The site on this LexA family protein poses a familiar chemical problem: oily and charged side chains lie close together, and a binder that covers them must make up for the water it strips from polar groups.

The target sequence is: MTLIPLDIDFSALIRLPLYLCPVSAGLPSKADDYVERYIDVPRWFVEHPSNTFAVRVSGDSMIGAGLCDGDIVLVDSAIEPTHDKIVVALIDGEETIKRLYMHDGQVKLVPENPNYDPISIHPETDCTIQGAIVWMLRSYV

The binder, a nanobody, starts as: QVQLQESGGGLVQPGGSLRLSCAASGSKFIFSFTGWYRQPPGKQREWVATIFFGGFTMYADSVKGRFAISRDNAKNTVYLQMNDLKPEDTAVYYCNAKMQRQRSWGQGTQVTVSS

Co-folded model of the target and the binder:
């Protein structure tokens, strides 16, 4: 096995907000009222600094995509949400992470866990996409 | 605050064409979905067409094949191309978008199909 060194400049950091997940629940105020804390990440992680934020993964609906409970994901709100992207969505005021399916005349938010059902999106559905997931950070310690 | 502005309505003969526009300010269409609705005289508002994030489209059966919804991301504008217009298409047409957790409606634009 060969290790390939990364040429990473860790002296160039960018501060991103890490949001508490109930952004959807009952607080109509500014988004910064939901910030758990700020995290500093290497700048090269972040293609769109003013459009990137972090959230924690809660639950196990995306384990088939390698997203586990407690993971921190970076979300880029400047990326167009197209078929097969993993997105953060607000559905009926609830924040969720799902794979976007747009195929065969259907629009769905699909879990990557067979124990959960897809969510169909119709013209009347209360759904907003907040961005596409670009990085996942996991601590093993 | 999201604001929607419709334009492009008018009087047209049966079989004619019109293109409606819905321009948004305060948010971008590509992160939510936008629909056209219409209210015929004396009737309830009814759904016409929707463009979803990623450009996926759906149509009501009554307009399928005659109407086409599209989006110009650079202008942050959604269009409804209406072809082969019929008298029953006469209505006030409204743009509706779900953006920034808020459902917004435009003020409407009148389309009249009459010979």
């Amino acid at each position: 096995m060969t290790l390939i060194p990364l040429d990473i400049d860790f002296s160039a950091l960018i501060r991103l907000p890490l949001y508490l997940c109930p952004v959807s629940a009952g607080l109509p105020s500014k988004a910064d009222d939901y910030v758990e804390r700020y995290i500093d990440v290497p700048r090269w992680f972040v293609e769109h600094p003013s459009n990137t934020f972090a959230v924690r993964v809660s639950g196990d609906s995306m384990i088939g995509a390698g997203l586990c409970d407690g993971d921190i994901v970076l979300v880029d709100s400047a990326i167009e949400p197209t078929h097969d992207k993993i997105v953060v969505a607000l559905i009926d005021g609830e924040e969720t992470i799902k794979r976007l399916y747009m195929h065969d005349g259907q629009v769905k938010l699909v879990p990557e866990n067979p124990n959960y059902d897809p969510i169909s999106i119709h013209p009347e559905t209360d759904c907003t996409i907040q961005g596409a997931i670009v990085w996942m950070l996991r601590s093993y310690v | 605050q999201v604001q929607l502005q419709e334009s492009g309505g008018g009087l047209v003969q049966p079989g004619g064409s019109l293109r409606l526009s819905c321009a948004a300010s305060g948010s971008k269409f590509i992160f939510s979905f936008t629909g056209w609705y219409r209210q015929p005289p004396g009737k309830q508002r009814e759904w016409v067409a929707t463009i979803f994030f990623g450009g996926f489209t759906m149509y009501a059966d009554s307009v399928k094949g005659r109407f086409a919804i599209s989006r110009d991301n650079a202008k942050n504008t959604v269009y409804l191309q209406m072809n082969d217009l019929k008298p029953e298409d006469t209505a006030v047409y409204y743009c509706n978008a779900k953006m920034q957790r808020q459902r917004s409606w435009g003020q409407g634009t009148q389309v009249t199909v009459s010979s």

All structures and changes in binding here are predictions, with nothing measured. Residues are numbered sequentially along each chain, not by an antibody scheme. Each variant mutates the running best in one of its binding loops, CDR1, CDR2 or CDR3.

What does asparagine in place of Phe31 do in CDR1?

Result: A predicted gain, making this the running best. The starting binder cannot be placed reliably, whereas Asn31 hydrogen-bonds to the backbone of target Ser77 and rests against target Ile129, pairing with it backbone to backbone. A polar amide probably suits these backbone groups better than a bulky ring.

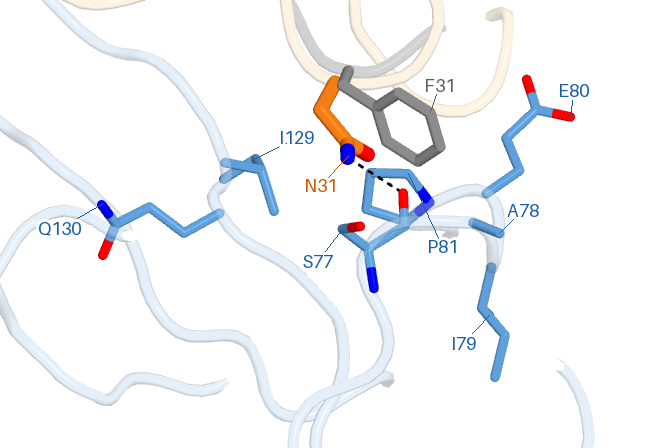
Asparagine (orange) in place of Phe31 (gray), with target Ser77 and Ile129 (blue). These views use one predicted model apiece and draw its polar contacts as dashes; the text goes by what most predictions agree on, which may be fewer bonds.

How does tyrosine in place of Phe56 fare in CDR2?

Result: Predicted binding is about the same, so Phe56 stays. Both rings lie against target Met102, Gly105 and Val107. Tyrosine adds a hydrogen bond to that glycine's backbone, which may only repay the cost of taking its hydroxyl out of water.

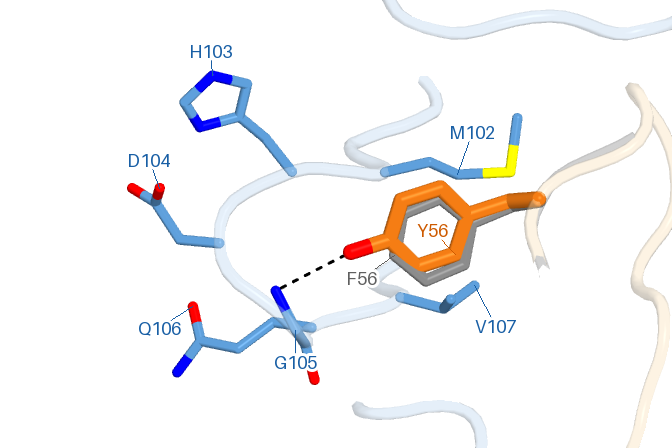
Tyrosine in place of Phe56, with target Met102, Gly105 and Val107.

What follows from glutamate in place of Ile30 in CDR1?

Result: Little predicted change, and Ile30 remains. Isoleucine touches target Glu80, while glutamate finds no steady partner. Binder Arg71 also loses its salt bridge to Glu80, and binder Gly54 its backbone bond to target Pro81. These losses leave the even outcome unexplained.

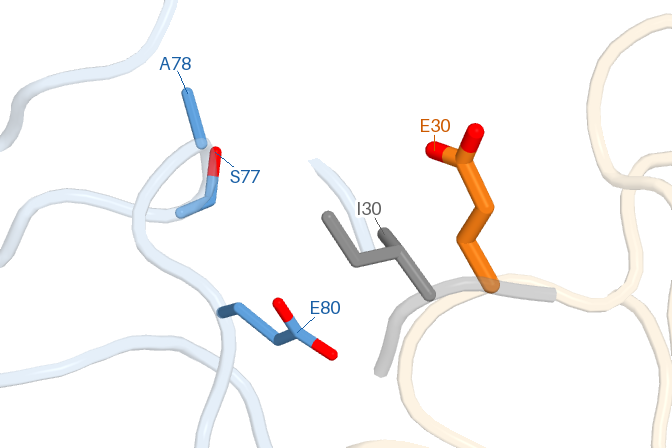
Glutamate in place of Ile30, with target Ser77, Ala78 and Glu80.

What about aspartate in place of Lys98 in CDR3?

Result: A predicted loss, so Lys98 is kept. Lysine forms a salt bridge with target Asp126, whereas aspartate sets one negative charge beside another. Repulsion plausibly outweighs its new hydrogen bonds to target Cys127 and Thr128.

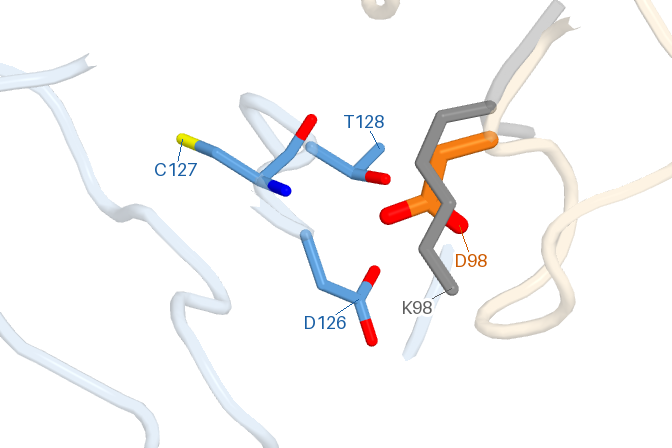
Aspartate in place of Lys98, with target Asp126, Cys127 and Thr128.

How does CDR3 respond to asparagine in place of Arg103?

Result: Predicted binding holds level, and Arg103 stays. Arginine's hydrogen bond to the backbone of target Pro123 disappears. Binder Lys98 takes over that role, perhaps compensating, though it gives up its salt bridge with target Asp126.

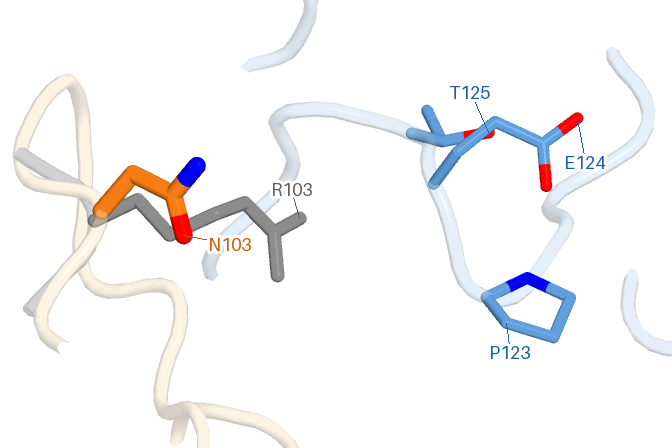
Asparagine in place of Arg103, with target Pro123, Glu124 and Thr125.

What happens with leucine in place of Phe53 in CDR2?

Result: Predicted binding is far weaker, so Phe53 remains. Its ring nestles among target Pro81, Leu100, Met102, Cys127 and Ile129, and with leucine no reliable complex emerges. Leucine is also hydrophobic, so this patch seems to need the ring's size or flat shape.

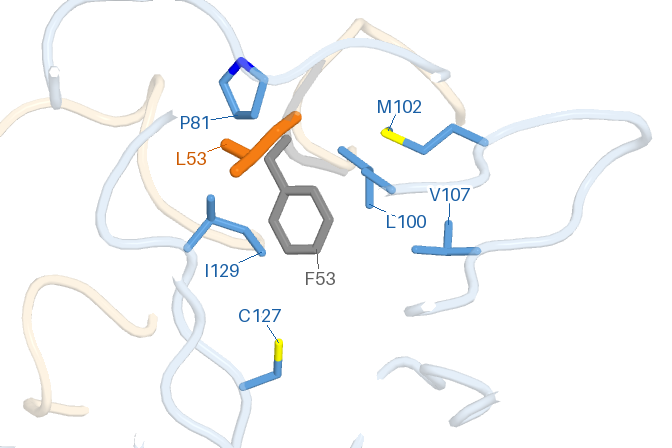
Leucine in place of Phe53, with target Pro81, Leu100, Met102 and Ile129.

What does glutamate in place of Gln100 do in CDR3?

Result: No clear predicted change, and Gln100 is retained. Glutamine only grazes target Gly26, and glutamate just brushes target Thr128. With so little contact, the added charge probably goes unfelt.

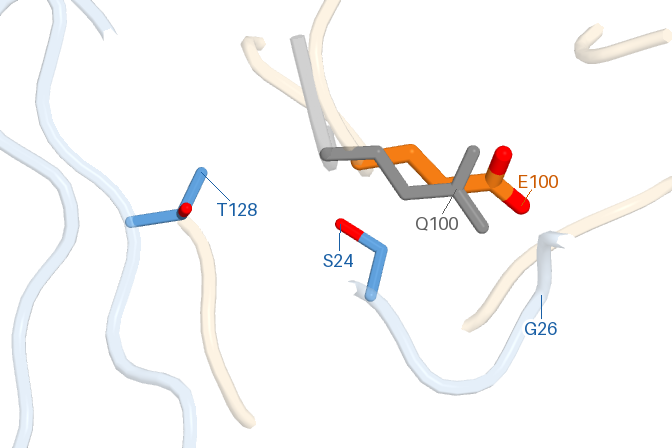
Glutamate in place of Gln100, with target Gly26 and Thr128.

How does glutamine in place of Asn31 fare in CDR1?

Result: Predicted binding is comparable, so Asn31 stays. The longer amide keeps the backbone pairing with target Ile129 but loses the packing there and the bond to target Ser77. Neither lost contact appears essential.

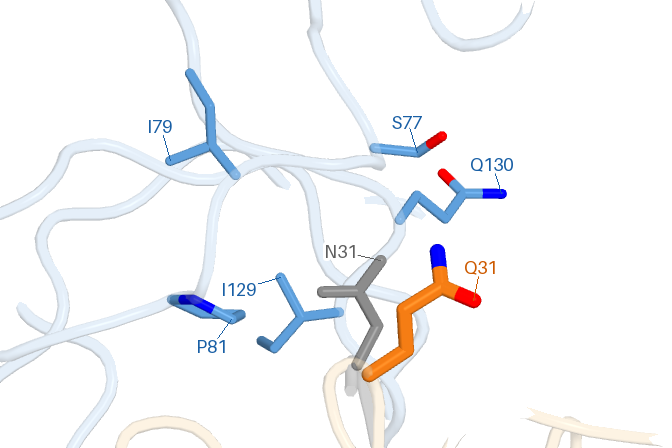
Glutamine in place of Asn31, with target Ser77 and Ile129.

What comes of leucine in place of Gly54 in CDR2?

Result: A large predicted loss, and Gly54 is kept. Glycine pairs its backbone with that of target Pro81, while the variant has no dependable placement. A side chain may obstruct this close approach, or the loop may need glycine's unusual backbone freedom.

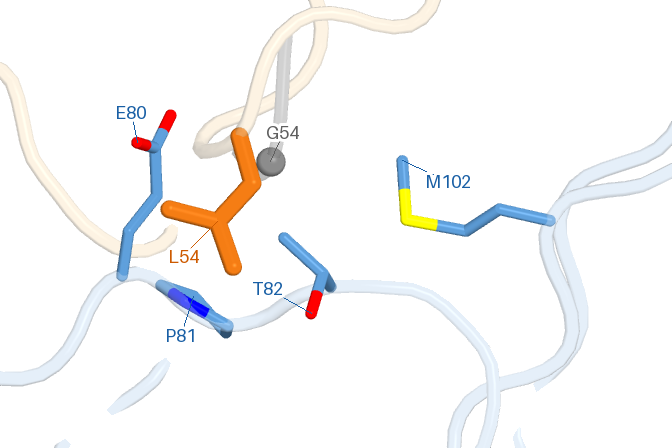
Leucine in place of Gly54, laid onto the earlier design's pose, with target Glu80, Pro81 and Thr82.

What about methionine in place of Phe33 in CDR1?

Result: The mutation is predicted to boost binding greatly and joins Asn31 in the running best. Methionine keeps the ring's contacts with target Pro123 and Cys127 and also reaches target Ile121. Elsewhere, binder Met58 meets target Pro123, the backbone of binder Gln100 hydrogen-bonds to target Thr128, and binder Arg101 forms a salt bridge with target Glu95. A slender, flexible side chain may let the surfaces settle together more closely.

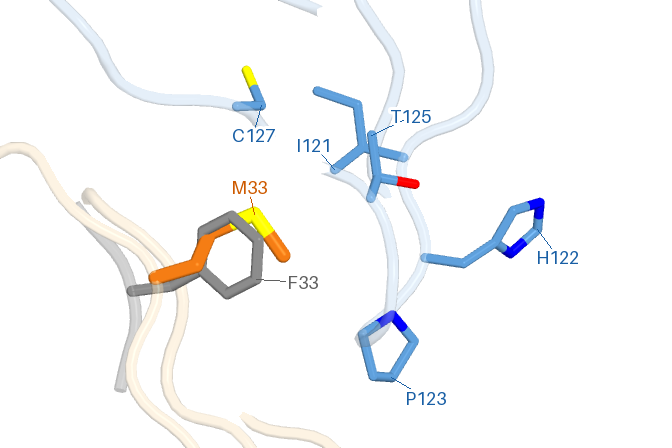
Methionine in place of Phe33, with target Ile121, Pro123 and Cys127.

How does CDR2 respond to asparagine in place of Phe52?

Result: Predicted binding is much weaker, so Phe52 stays. The ring covers target Val107, Ile121, His122 and Pro123, and without it the binder's position becomes uncertain. A small polar amide is probably a poor match for this largely nonpolar surface.

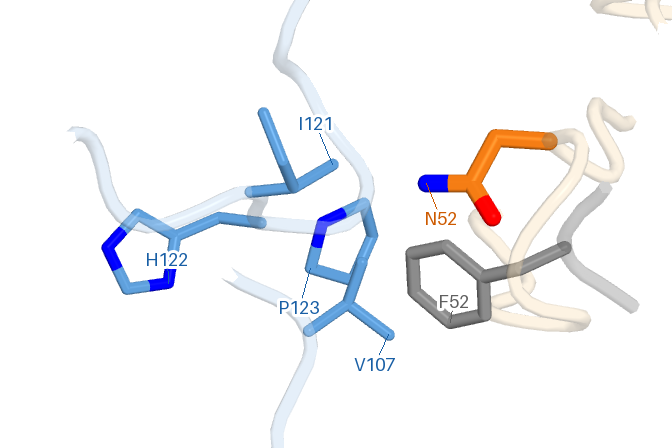
Asparagine in place of Phe52, with target Val107, Ile121, His122 and Pro123.

What follows from threonine in place of Arg101 in CDR3?

Result: Predicted binding hardly moves, and Arg101 remains. On the target, arginine leans on Leu90, bonds to the Gly93 backbone and pairs with Glu95, whereas threonine merely skims Ser24 and Leu90. Arginine's contacts may be worth little once the costs of immobilizing and dehydrating it are paid.

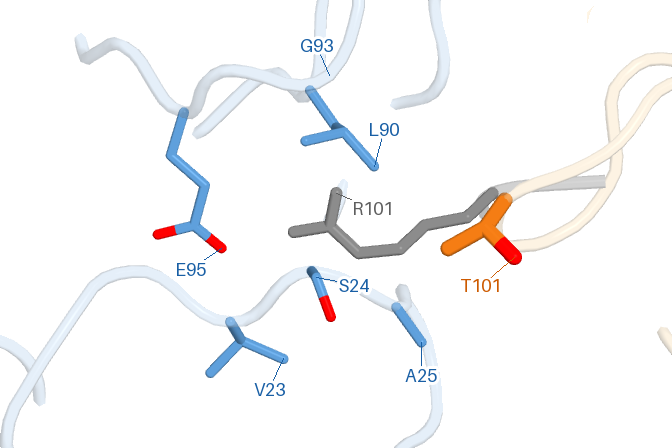
Threonine in place of Arg101, with target Ser24, Leu90, Gly93 and Glu95.

What does leucine in place of Met33 do in CDR1?

Result: It is predicted to diminish binding, so Met33 is kept. Both side chains touch target Ile121, Pro123 and Cys127, but binder Gln100 loses its backbone bond to target Thr128. Branched leucine may, like the rigid phenylalanine, adapt less easily than methionine.

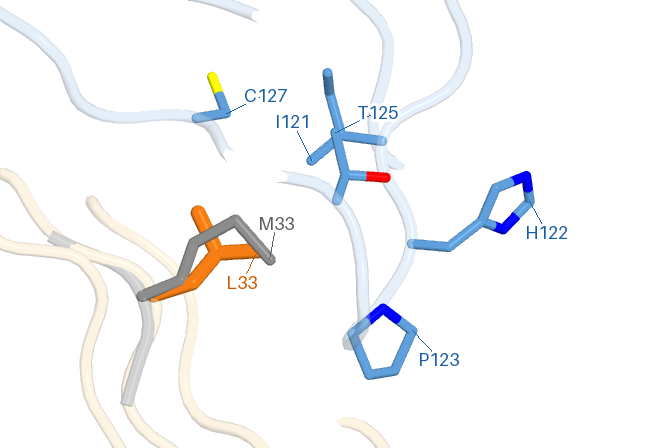
Leucine in place of Met33, with target Ile121, Pro123 and Cys127.

With Met33 present, how does tyrosine in place of Phe56 fare?

Result: Again little predicted change, and Phe56 stays. Tyrosine preserves the CDR2 packing against target Met102, Gly105 and Val107, and its added bond to the Gly105 backbone brings no evident benefit.

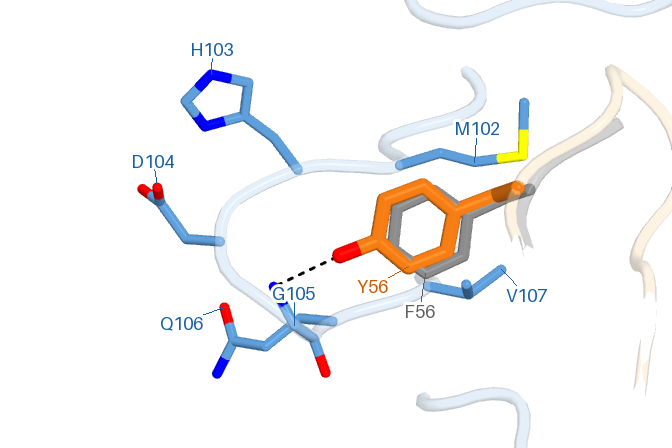
Tyrosine in place of Phe56, with target Met102, Gly105 and Val107.

What happens with leucine in place of Phe56?

Result: Predicted binding is similar, so the running best stands. Leucine covers the same target residues, and binder Phe53 gains contact with target Val107. An aromatic ring appears optional at position 56.

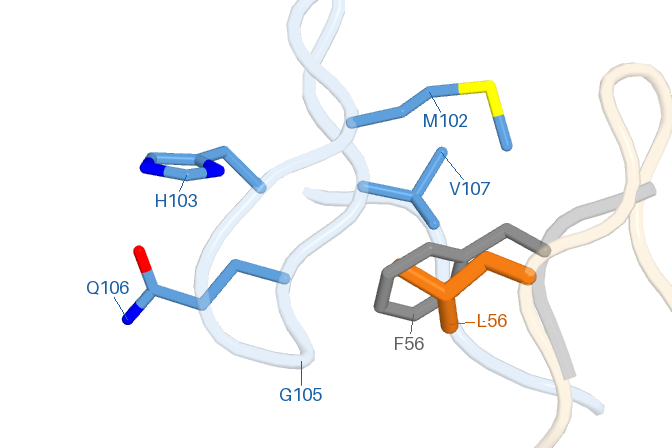
Leucine in place of Phe56, with target Met102, Gly105 and Val107.

What comes of isoleucine in place of Phe56?

Result: No appreciable predicted change, and Phe56 remains. Isoleucine likewise meets target Met102, Gly105 and Val107, with binder Phe53 reaching Val107. This patch seems to accept hydrophobic side chains of several shapes.

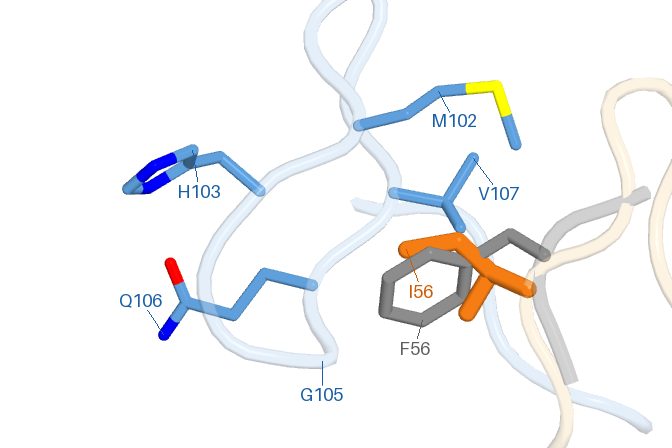
Isoleucine in place of Phe56, with target Met102, Gly105 and Val107.

The overall best carries asparagine in place of Phe31 and methionine in place of Phe33. Its predicted binding is far stronger than the starting binder's, though confidence in the modelled interface is only moderate.

Its sequence is: QVQLQESGGGLVQPGGSLRLSCAASGSKFINSMTGWYRQPPGKQREWVATIFFGGFTMYADSVKGRFAISRDNAKNTVYLQMNDLKPEDTAVYYCNAKMQRQRSWGQGTQVTVSS

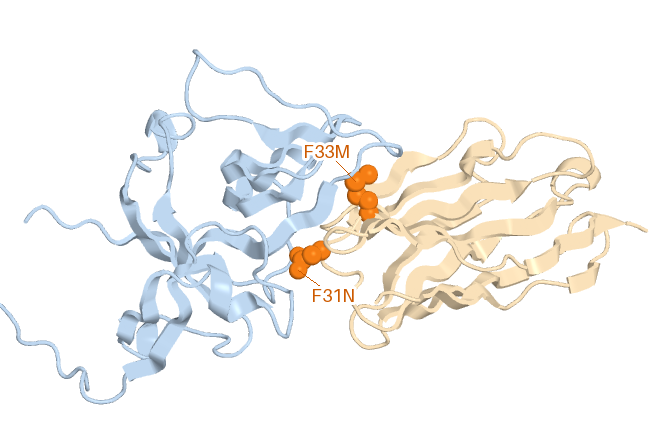
The final complex, with the target pale blue, the binder pale orange and the side chains of binder Asn31 and Met33 as orange spheres.

The predictions favor a hydrophobic core bordered by backbone hydrogen bonds. In the binder, that means Phe52 and Phe53 over the target's nonpolar patches, flexible Met33 against target Ile121, Pro123 and Cys127, glycine at position 54 beside target Pro81, and an amide side chain at position 31 near target Ile129. Binder position 56 accepts varied hydrophobic residues, while positions 30, 100, 101 and 103 each tolerate the substitution tried.

The predictions argue against phenylalanine at binder position 31, phenylalanine or leucine at 33, shrinking the rings at 52 or 53, adding bulk at 54, and placing a negative charge at 98 beside target Asp126.